The target is the Activator of Hsp90 ATPase homologue 1/2-like C-terminal domain-containing protein from the Terrabacteria group, possibly a single domain of it: MAADRVEREVLIEAPIEVVWAVITEPEHVKQWFADEAEIELRPGGRGELTFAGKATKKPIAVPIRIEAVEPPRRLAYRWMLPAGEEPRPGNSILVEFILAQEGENTRLQVVESGLQRMPWSDSEKQSYSADHADGWATHVESLRKYAPGVQASALS

The starting design is a 68-residue minibinder: QDSAAFILRMYLTPAQLREFLREYLADGYPAEELREPFGGYREVLEAELAAGDLTPSERERIEAVLRQ

Folding the sequences together gives this model.
């Protein structure tokens, strides 16, 4: 049975302002998440993540719509966007990056939500949930490894 | 992490995944090149068979994937 949420949490050895830059600035997003990134960082802003992996027959362009920008603690956007419609609950998935300072480090939680309301079959929802649990585990680990290097580079 | 299956699974809606399958079929990809990205998506493959608008070659390639 598919849950409504997919969640992943990690402790990142970098200050919260560094982690915020890593998740919001296309130059950094390209290091841990997508091959190309464009982000209009404001509520209602449009963005696009491109995955040009060697294994696919062509690059995959994934449009996003920014829902919230609350520096340094919360970035939210919708993806899996409907063609020709405004994104809303029930026709798109909400992705949230939630940051909390823990000493000199940052606790990051990534949450995808709204799966149950999507007009998808139970089997499709179940596959999405399982695939995205794996996918976020991979991407969040890449982020965890990358972000501390940015702190070192930014401070020198 | 860069496998076709991973990219397709993580970044496409179910509808887009079906559309991507149609593009692979139209470009003439053989069953062995369809199997890795789509073989785990029996519901998607069966939906395309049921749609009834495949060429005989396209149908055979999907059926070959489902037999594995």
């Amino acid at each position: 049975m598919a849950a409504d949420r997919v969640e992943r949490e990690v402790l990142i050895e970098a200050p919260i302002e560094v982690v915020w830059a890593v998740i919001t600035e296309p130059e950094h997003v390209k290091q841990w998440f997508a091959d190309e990134a464009e982000i209009e960082l404001r509520p209602g802003g449009r963005g696009e993540l491109t995955f040009a992996g060697k294994a696919t027959k062509k690059p995959i362009a994934v449009p996003i719509r920014i829902e919230a920008v609350e520096p340094p603690r919360r970035l939210a956007y919708r993806w899996m966007l409907p063609a020709g419609e405004e994104p809303r609950p029930g026709n798109s998935i909400l992705v949230e990056f939630i940051l909390a300072q823990e000493g000199e480090n940052t606790r990051l939680q990534v949450v995808e939500s709204g799966l149950q309301r999507m007009p998808w079959s139970d089997s499709e929802k179940q596959s999405y949930s399982a695939d995205h649990a794996d996918g976020w585990a991979t991407h969040v680990e890449s982020l965890r490894k990358y972000a501390p290097g940015v702190q070192a580079s930014a401070l020198s | 992490q860069d496998s076709a299956a991973f990219i397709l699974r993580m970044y496409l809606t179910p509808a887009q995944l079906r559309e991507f399958l149609r593009e692979y079929l139209a470009d003439g990809y053989p069953a062995e090149e369809l199997r890795e990205p789509f073989g785990g998506y029996r519901e998607v493959l069966e939906a395309e068979l049921a749609a009834g608008d495949l060429t005989p070659s396209e149908r055979e390639r999907i059926e070959a994937v489902l037999r594995q």

The target site combines helical residues (including E124, D131, H132, G135, W136 and H139), strand residues (F51, I60, V62 and W79) and loops (A52 to P59, M80, L81 and W120). The binder meets it mainly through an N-terminal loop and the first helix. All structures and binding outcomes here are computed, not measured. Each round tests one replacement against the reference, the best design so far, which stays in place unless stated otherwise.

## Round 1: position 14

It would seem that P to N at position 14 leaves predicted affinity about where it was. At the start of the first helix, P14 rests against target W120 and E124. N14 loses W120 but keeps E124 and adds a backbone hydrogen bond to it, plausibly an even trade.

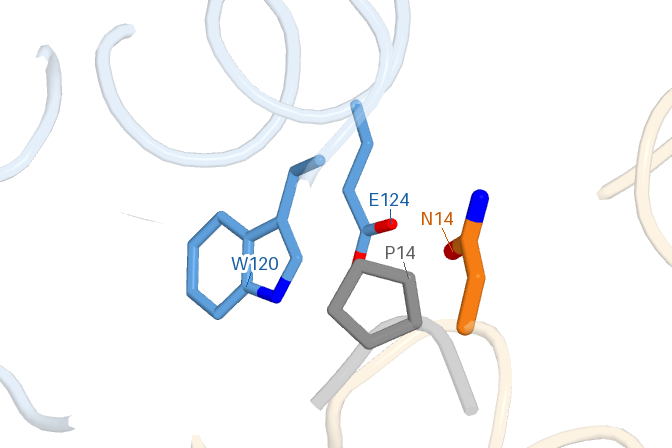
P to N at position 14 near W120 and E124, with the old side chain gray, the new one orange and target residues blue. Dashes in these pictures mark polar contacts in a single prediction; some don't hold up in repeat predictions, and the text doesn't count them.

## Round 2: position 29

Y to L at position 29 is modeled next and appears to leave binding essentially unaffected. In this pose, loop residue Y29 only grazes target K57 and L29 makes no lasting contact, so there is probably little to lose.

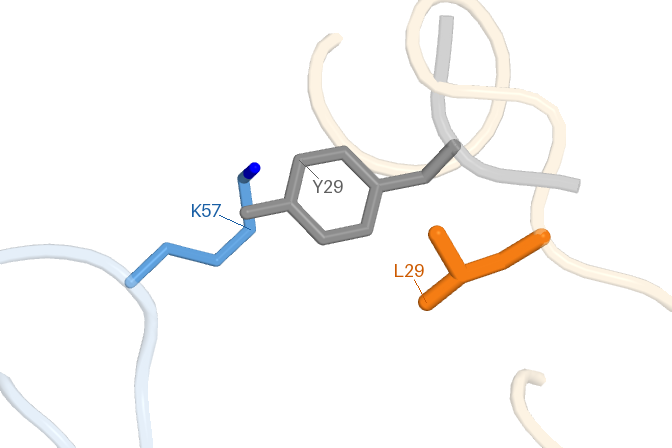
Y to L at position 29, with target K57.

## Round 3: position 1

Q to S at position 1 is predicted to be roughly equivalent to the reference. Either side chain merely brushes target T138, suggesting that the N-terminal residue contributes little.

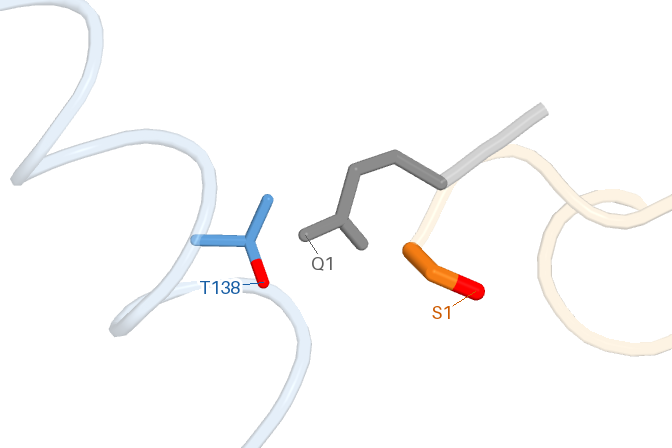
Q to S at position 1, with target T138.

## Round 4: position 12

The variant with L to F at position 12 is predicted to associate less readily than the reference. L12, in the N-terminal loop, lies against target I60, while the variant cannot be placed reliably. A larger, rigid ring may not fit where leucine does.

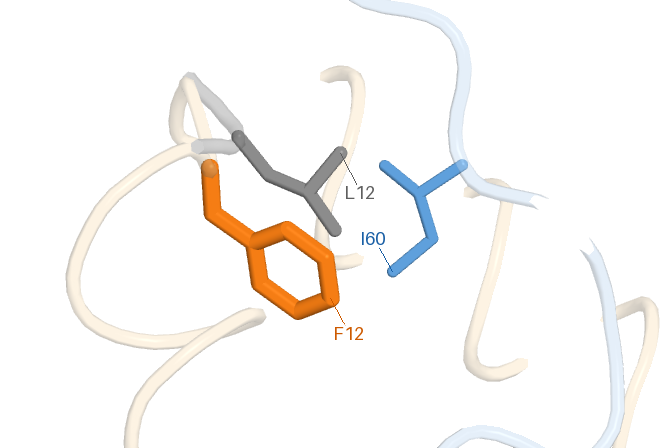
L to F at position 12, with target I60.

## Round 5: position 7

With I to N at position 7, predicted binding rises sharply, and this variant becomes the reference. I7 lies against target T56 and I60, whereas N7 meets D131 and hydrogen bonds to it, as suits an amide beside a carboxylate.

The pose also shifts. Binder F6 leaves target G135 for F51, G53 and T56, while binder A4 and Y11 lose target A55 and W79, respectively. The gain may reflect both the polar contact and the new seat for the F6 ring.

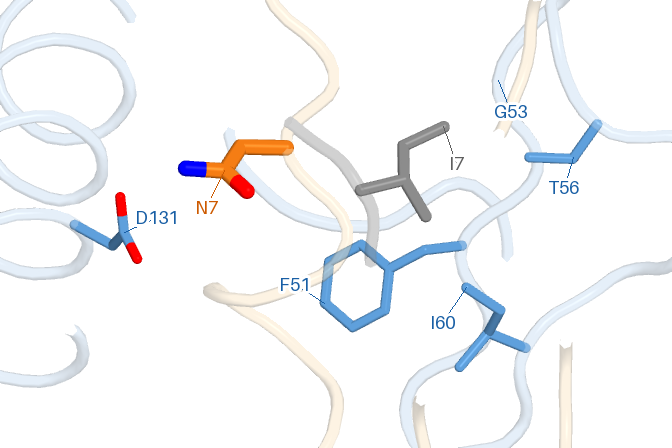
I to N at position 7, with target F51, G53, T56, I60 and D131.

## Round 6: position 16

It would seem that Q to I at position 16 leaves predicted affinity far lower. Q16, in the first helix, only skims target L81, and the variant has no dependable pose. So slight a contact does not explain the loss.

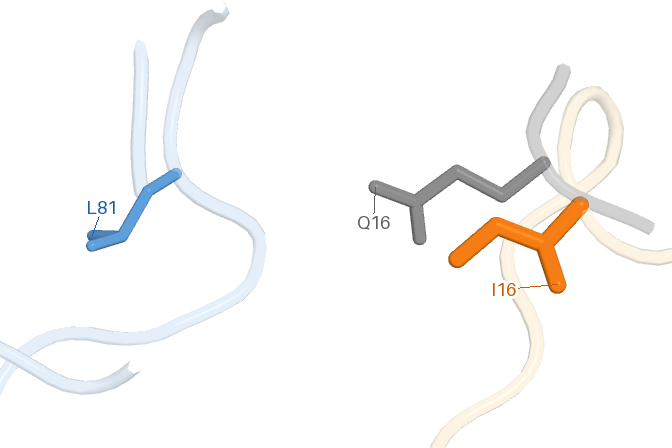
Q to I at position 16, with target L81.

## Round 7: position 11

Modeling Y to M at position 11 indicates severely impaired binding. Loop residue Y11 sits against target F51 and hydrogen bonds to H139. Methionine has neither ring nor hydroxyl, and no reliable pose emerges.

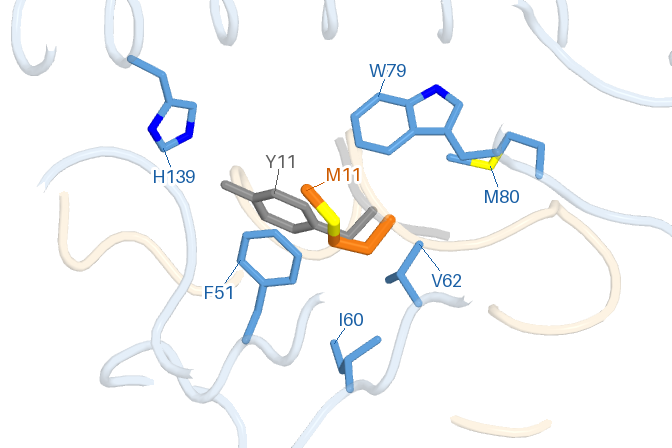
Y to M at position 11, with target F51, I60, V62, W79, M80 and H139.

## Round 8: position 11

Y to W at position 11 is computed to be about level with the reference. W11 lacks the hydrogen bond to target H139 but nestles among target F33, F51, W79 and H139, while binder F6 loses F51 and G53. Together with the methionine result, this suggests that a large aromatic ring matters more than the hydroxyl.

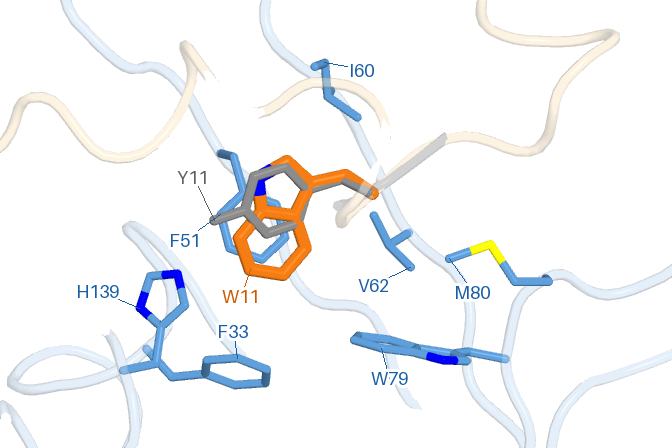
Y to W at position 11, with target F33, F51, I60, V62, W79, M80 and H139.

## Round 9: position 23

The variant with E to M at position 23 is expected to associate about as readily as the reference. Both side chains lean from the first helix onto target K58. The salt bridge E23 made in the starting design is already absent, so its charge is probably dispensable.

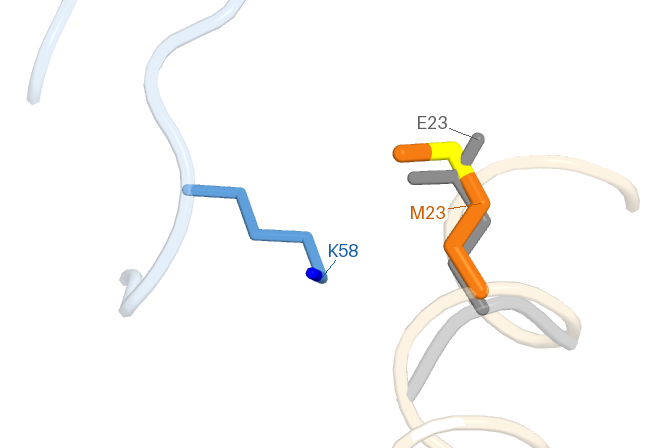
E to M at position 23, with target K58.

## Round 10: position 27

With D to E at position 27, predicted binding is flat. Both acids form a salt bridge from the first helix to target K58, whose flexible side chain can presumably accommodate the extra length.

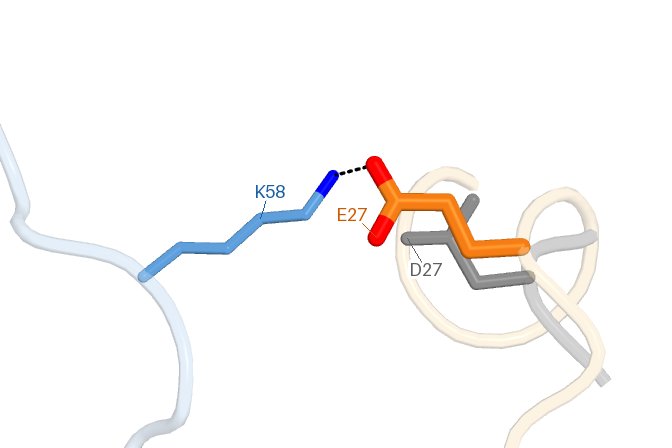
D to E at position 27, with target K58.

## Round 11: position 33

It would seem that E to M at position 33 lowers predicted affinity. Both residues, in the second helix, rest against target K57. Methionine keeps the contact but removes a negative charge near the lysine, which may matter even without a salt bridge.

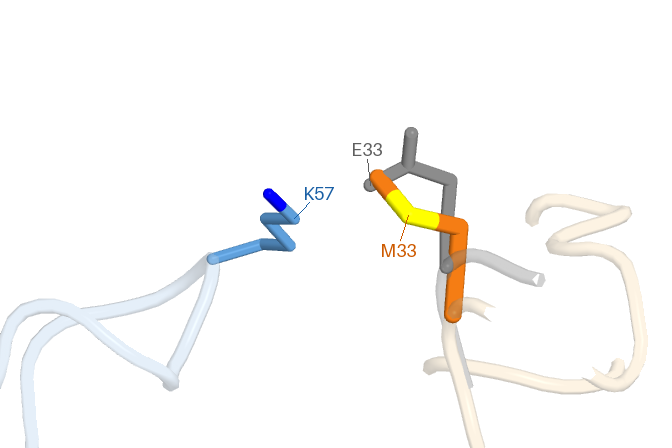
E to M at position 33, with target K57.

## Round 12: position 8

When L to T at position 8 is modeled, binding appears largely unaffected. Loop residue L8 grazes target T56 and I60, and T8 only I60, consistent with a peripheral role. Binder F6 loses target F51 and G53, and the N7 hydrogen bond moves to the backbone of target D131, at no evident cost.

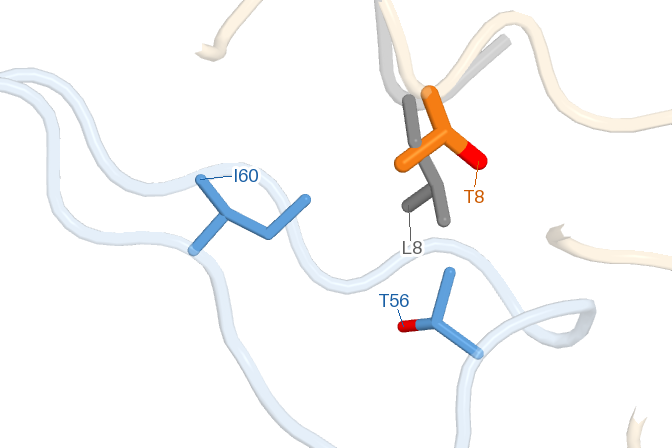
L to T at position 8, with target T56 and I60.

## Round 13: position 10

M to L at position 10 is predicted to be far worse than the reference. From the N-terminal loop, M10 contacts target W79, H132, G135 and W136. L10 keeps the backbone hydrogen bond to H132 and picks up D131, but loses both tryptophans. Its shorter, branched side chain apparently cannot reach them.

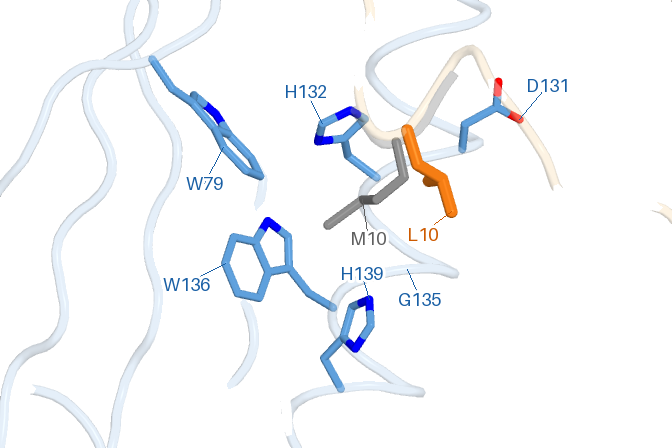
M to L at position 10, with target W79, D131, H132, G135, W136 and H139.

## Round 14: position 10

The variant with M to S at position 10 is predicted to associate far less readily, and it has no reliable pose. Small, polar serine would leave the space by target W79 and W136 empty. Both replacements point to a need for methionine's long, flexible, nonpolar chain.

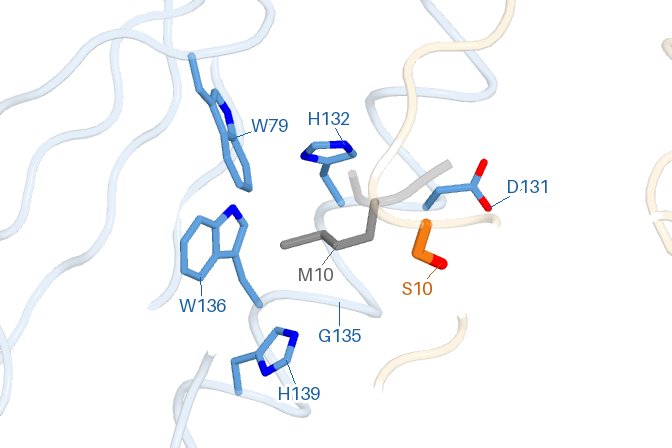
M to S at position 10, laid onto the reference pose, with target W79, D131, H132, G135, W136 and H139.

## Round 15: position 13

With T to P at position 13, predicted binding falls steeply. Both residues contact target M80 and W120, so the contacts do not account for the drop. Threonine just before a helix often caps it, and proline may remove that support or constrain the loop.

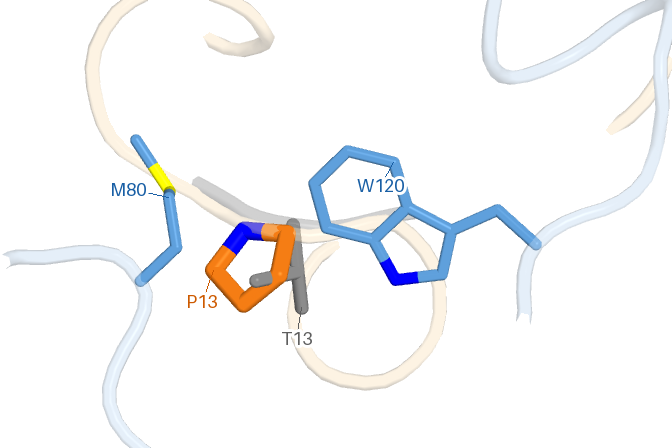
T to P at position 13, with target M80 and W120.

## Round 16: position 29

It would seem that Y to H at position 29 leaves predicted affinity lower. Y29 now rests against target K57, as does H29, though the smaller, more polar ring may suit the lysine less well. Leucine was tolerated here, but before the pose shifted, when this contact was marginal.

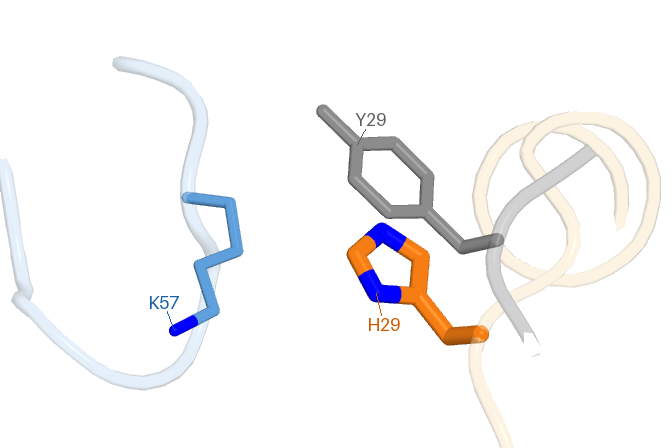
Y to H at position 29, with target K57.

## Round 17: position 9

In the model, R to N at position 9 appears to leave binding about the same. Loop residue R9 forms a salt bridge with target D131. N9 instead hydrogen bonds to D131 and S127, which probably compensates, and keeps the backbone hydrogen bond to H132.

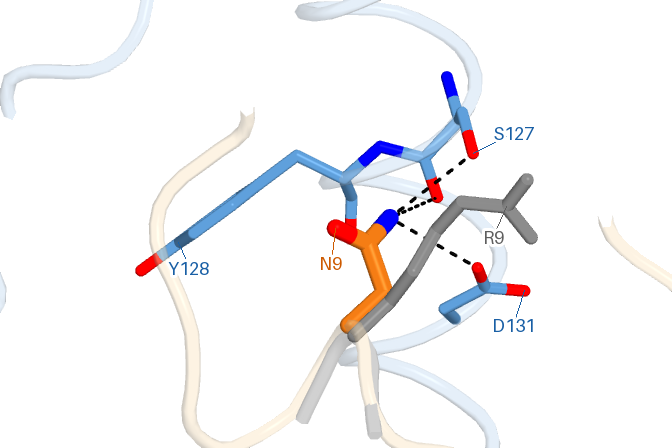
R to N at position 9, with target S127, Y128 and D131.

## Round 18: position 37

P to T at position 37 is predicted to bind better and becomes the reference. P37, in the second helix, barely reaches target A55. T37 hydrogen bonds to the A55 backbone and sits against T56, while binder E36 trades A55 for a salt bridge with target K57. Threonine can donate hydrogen bonds, unlike proline, and this likely helps secure the target loop.

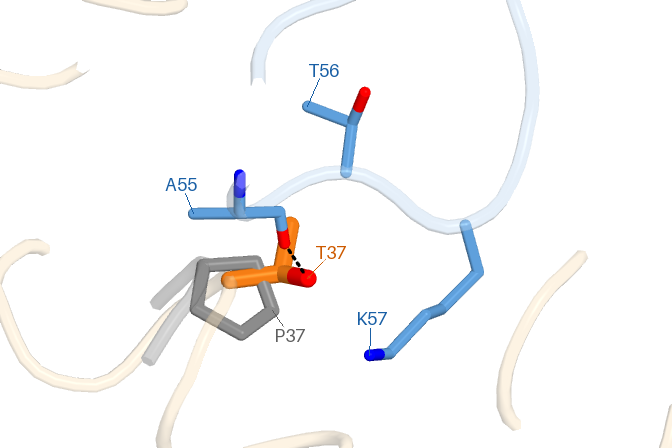
P to T at position 37, with target A55, T56 and K57.

## Round 19: position 37

The variant with T to K at position 37 is predicted to associate far less readily than the reference. K37 only brushes target A55, losing the hydrogen bond and the T56 contact, and binder Y24 loses its hydrogen bond to the target K58 backbone. A long, positive side chain probably fits poorly beside this lysine-rich loop.

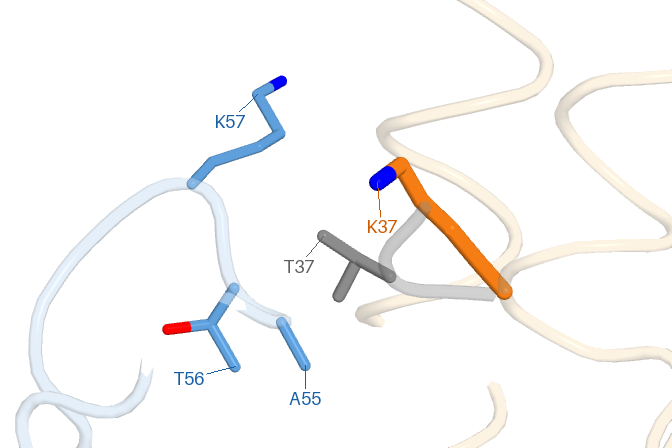
T to K at position 37, with target A55, T56 and K57.

## Final design

The best design carries I to N at position 7 and P to T at position 37: QDSAAFNLRMYLTPAQLREFLREYLADGYPAEELRETFGGYREVLEAELAAGDLTPSERERIEAVLRQ

It is predicted to bind far better than the starting design, with a confidently modeled interface.

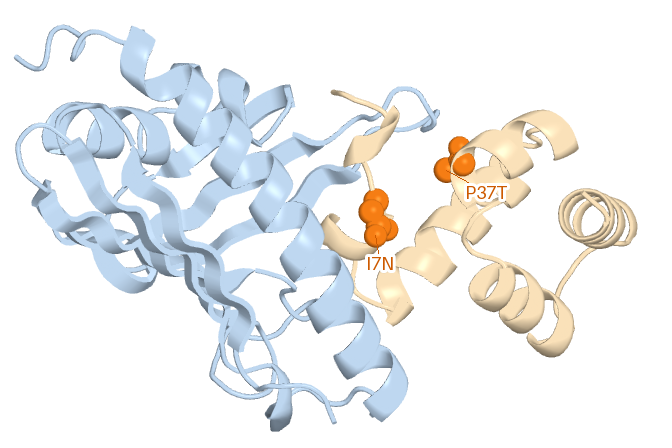
The final complex, with the target pale blue, the binder pale orange and the side chains that differ from the start as orange spheres.

## What the predictions favor

The binder's N-terminal loop carries much of the interface. The predictions favor methionine at position 10, reaching target W79 and W136, and a large aromatic, Y or W, at 11 by target F51 and H139. They also favor leucine at 12 against target I60 and threonine at 13 by M80 and W120. Target D131 suits hydrogen bond donors: N at binder position 7, and R or N at 9. Binder F6 and F20, never varied, add nonpolar contact around target I60.

Along the target loop from A55 to K58, the predictions favor a small hydrogen-bonding residue, threonine, at binder position 37, glutamate at 33 and tyrosine at 29. Either acid serves at 27, and binder Y24 and E36 also engage this loop. Positions 1, 8, 14 and 23 tolerate the replacements tried.

The predictions argue against shorter side chains at 10, losing the ring at 11, phenylalanine at 12, proline at 13, isoleucine at 16, histidine at 29, methionine at 33 and lysine at 37.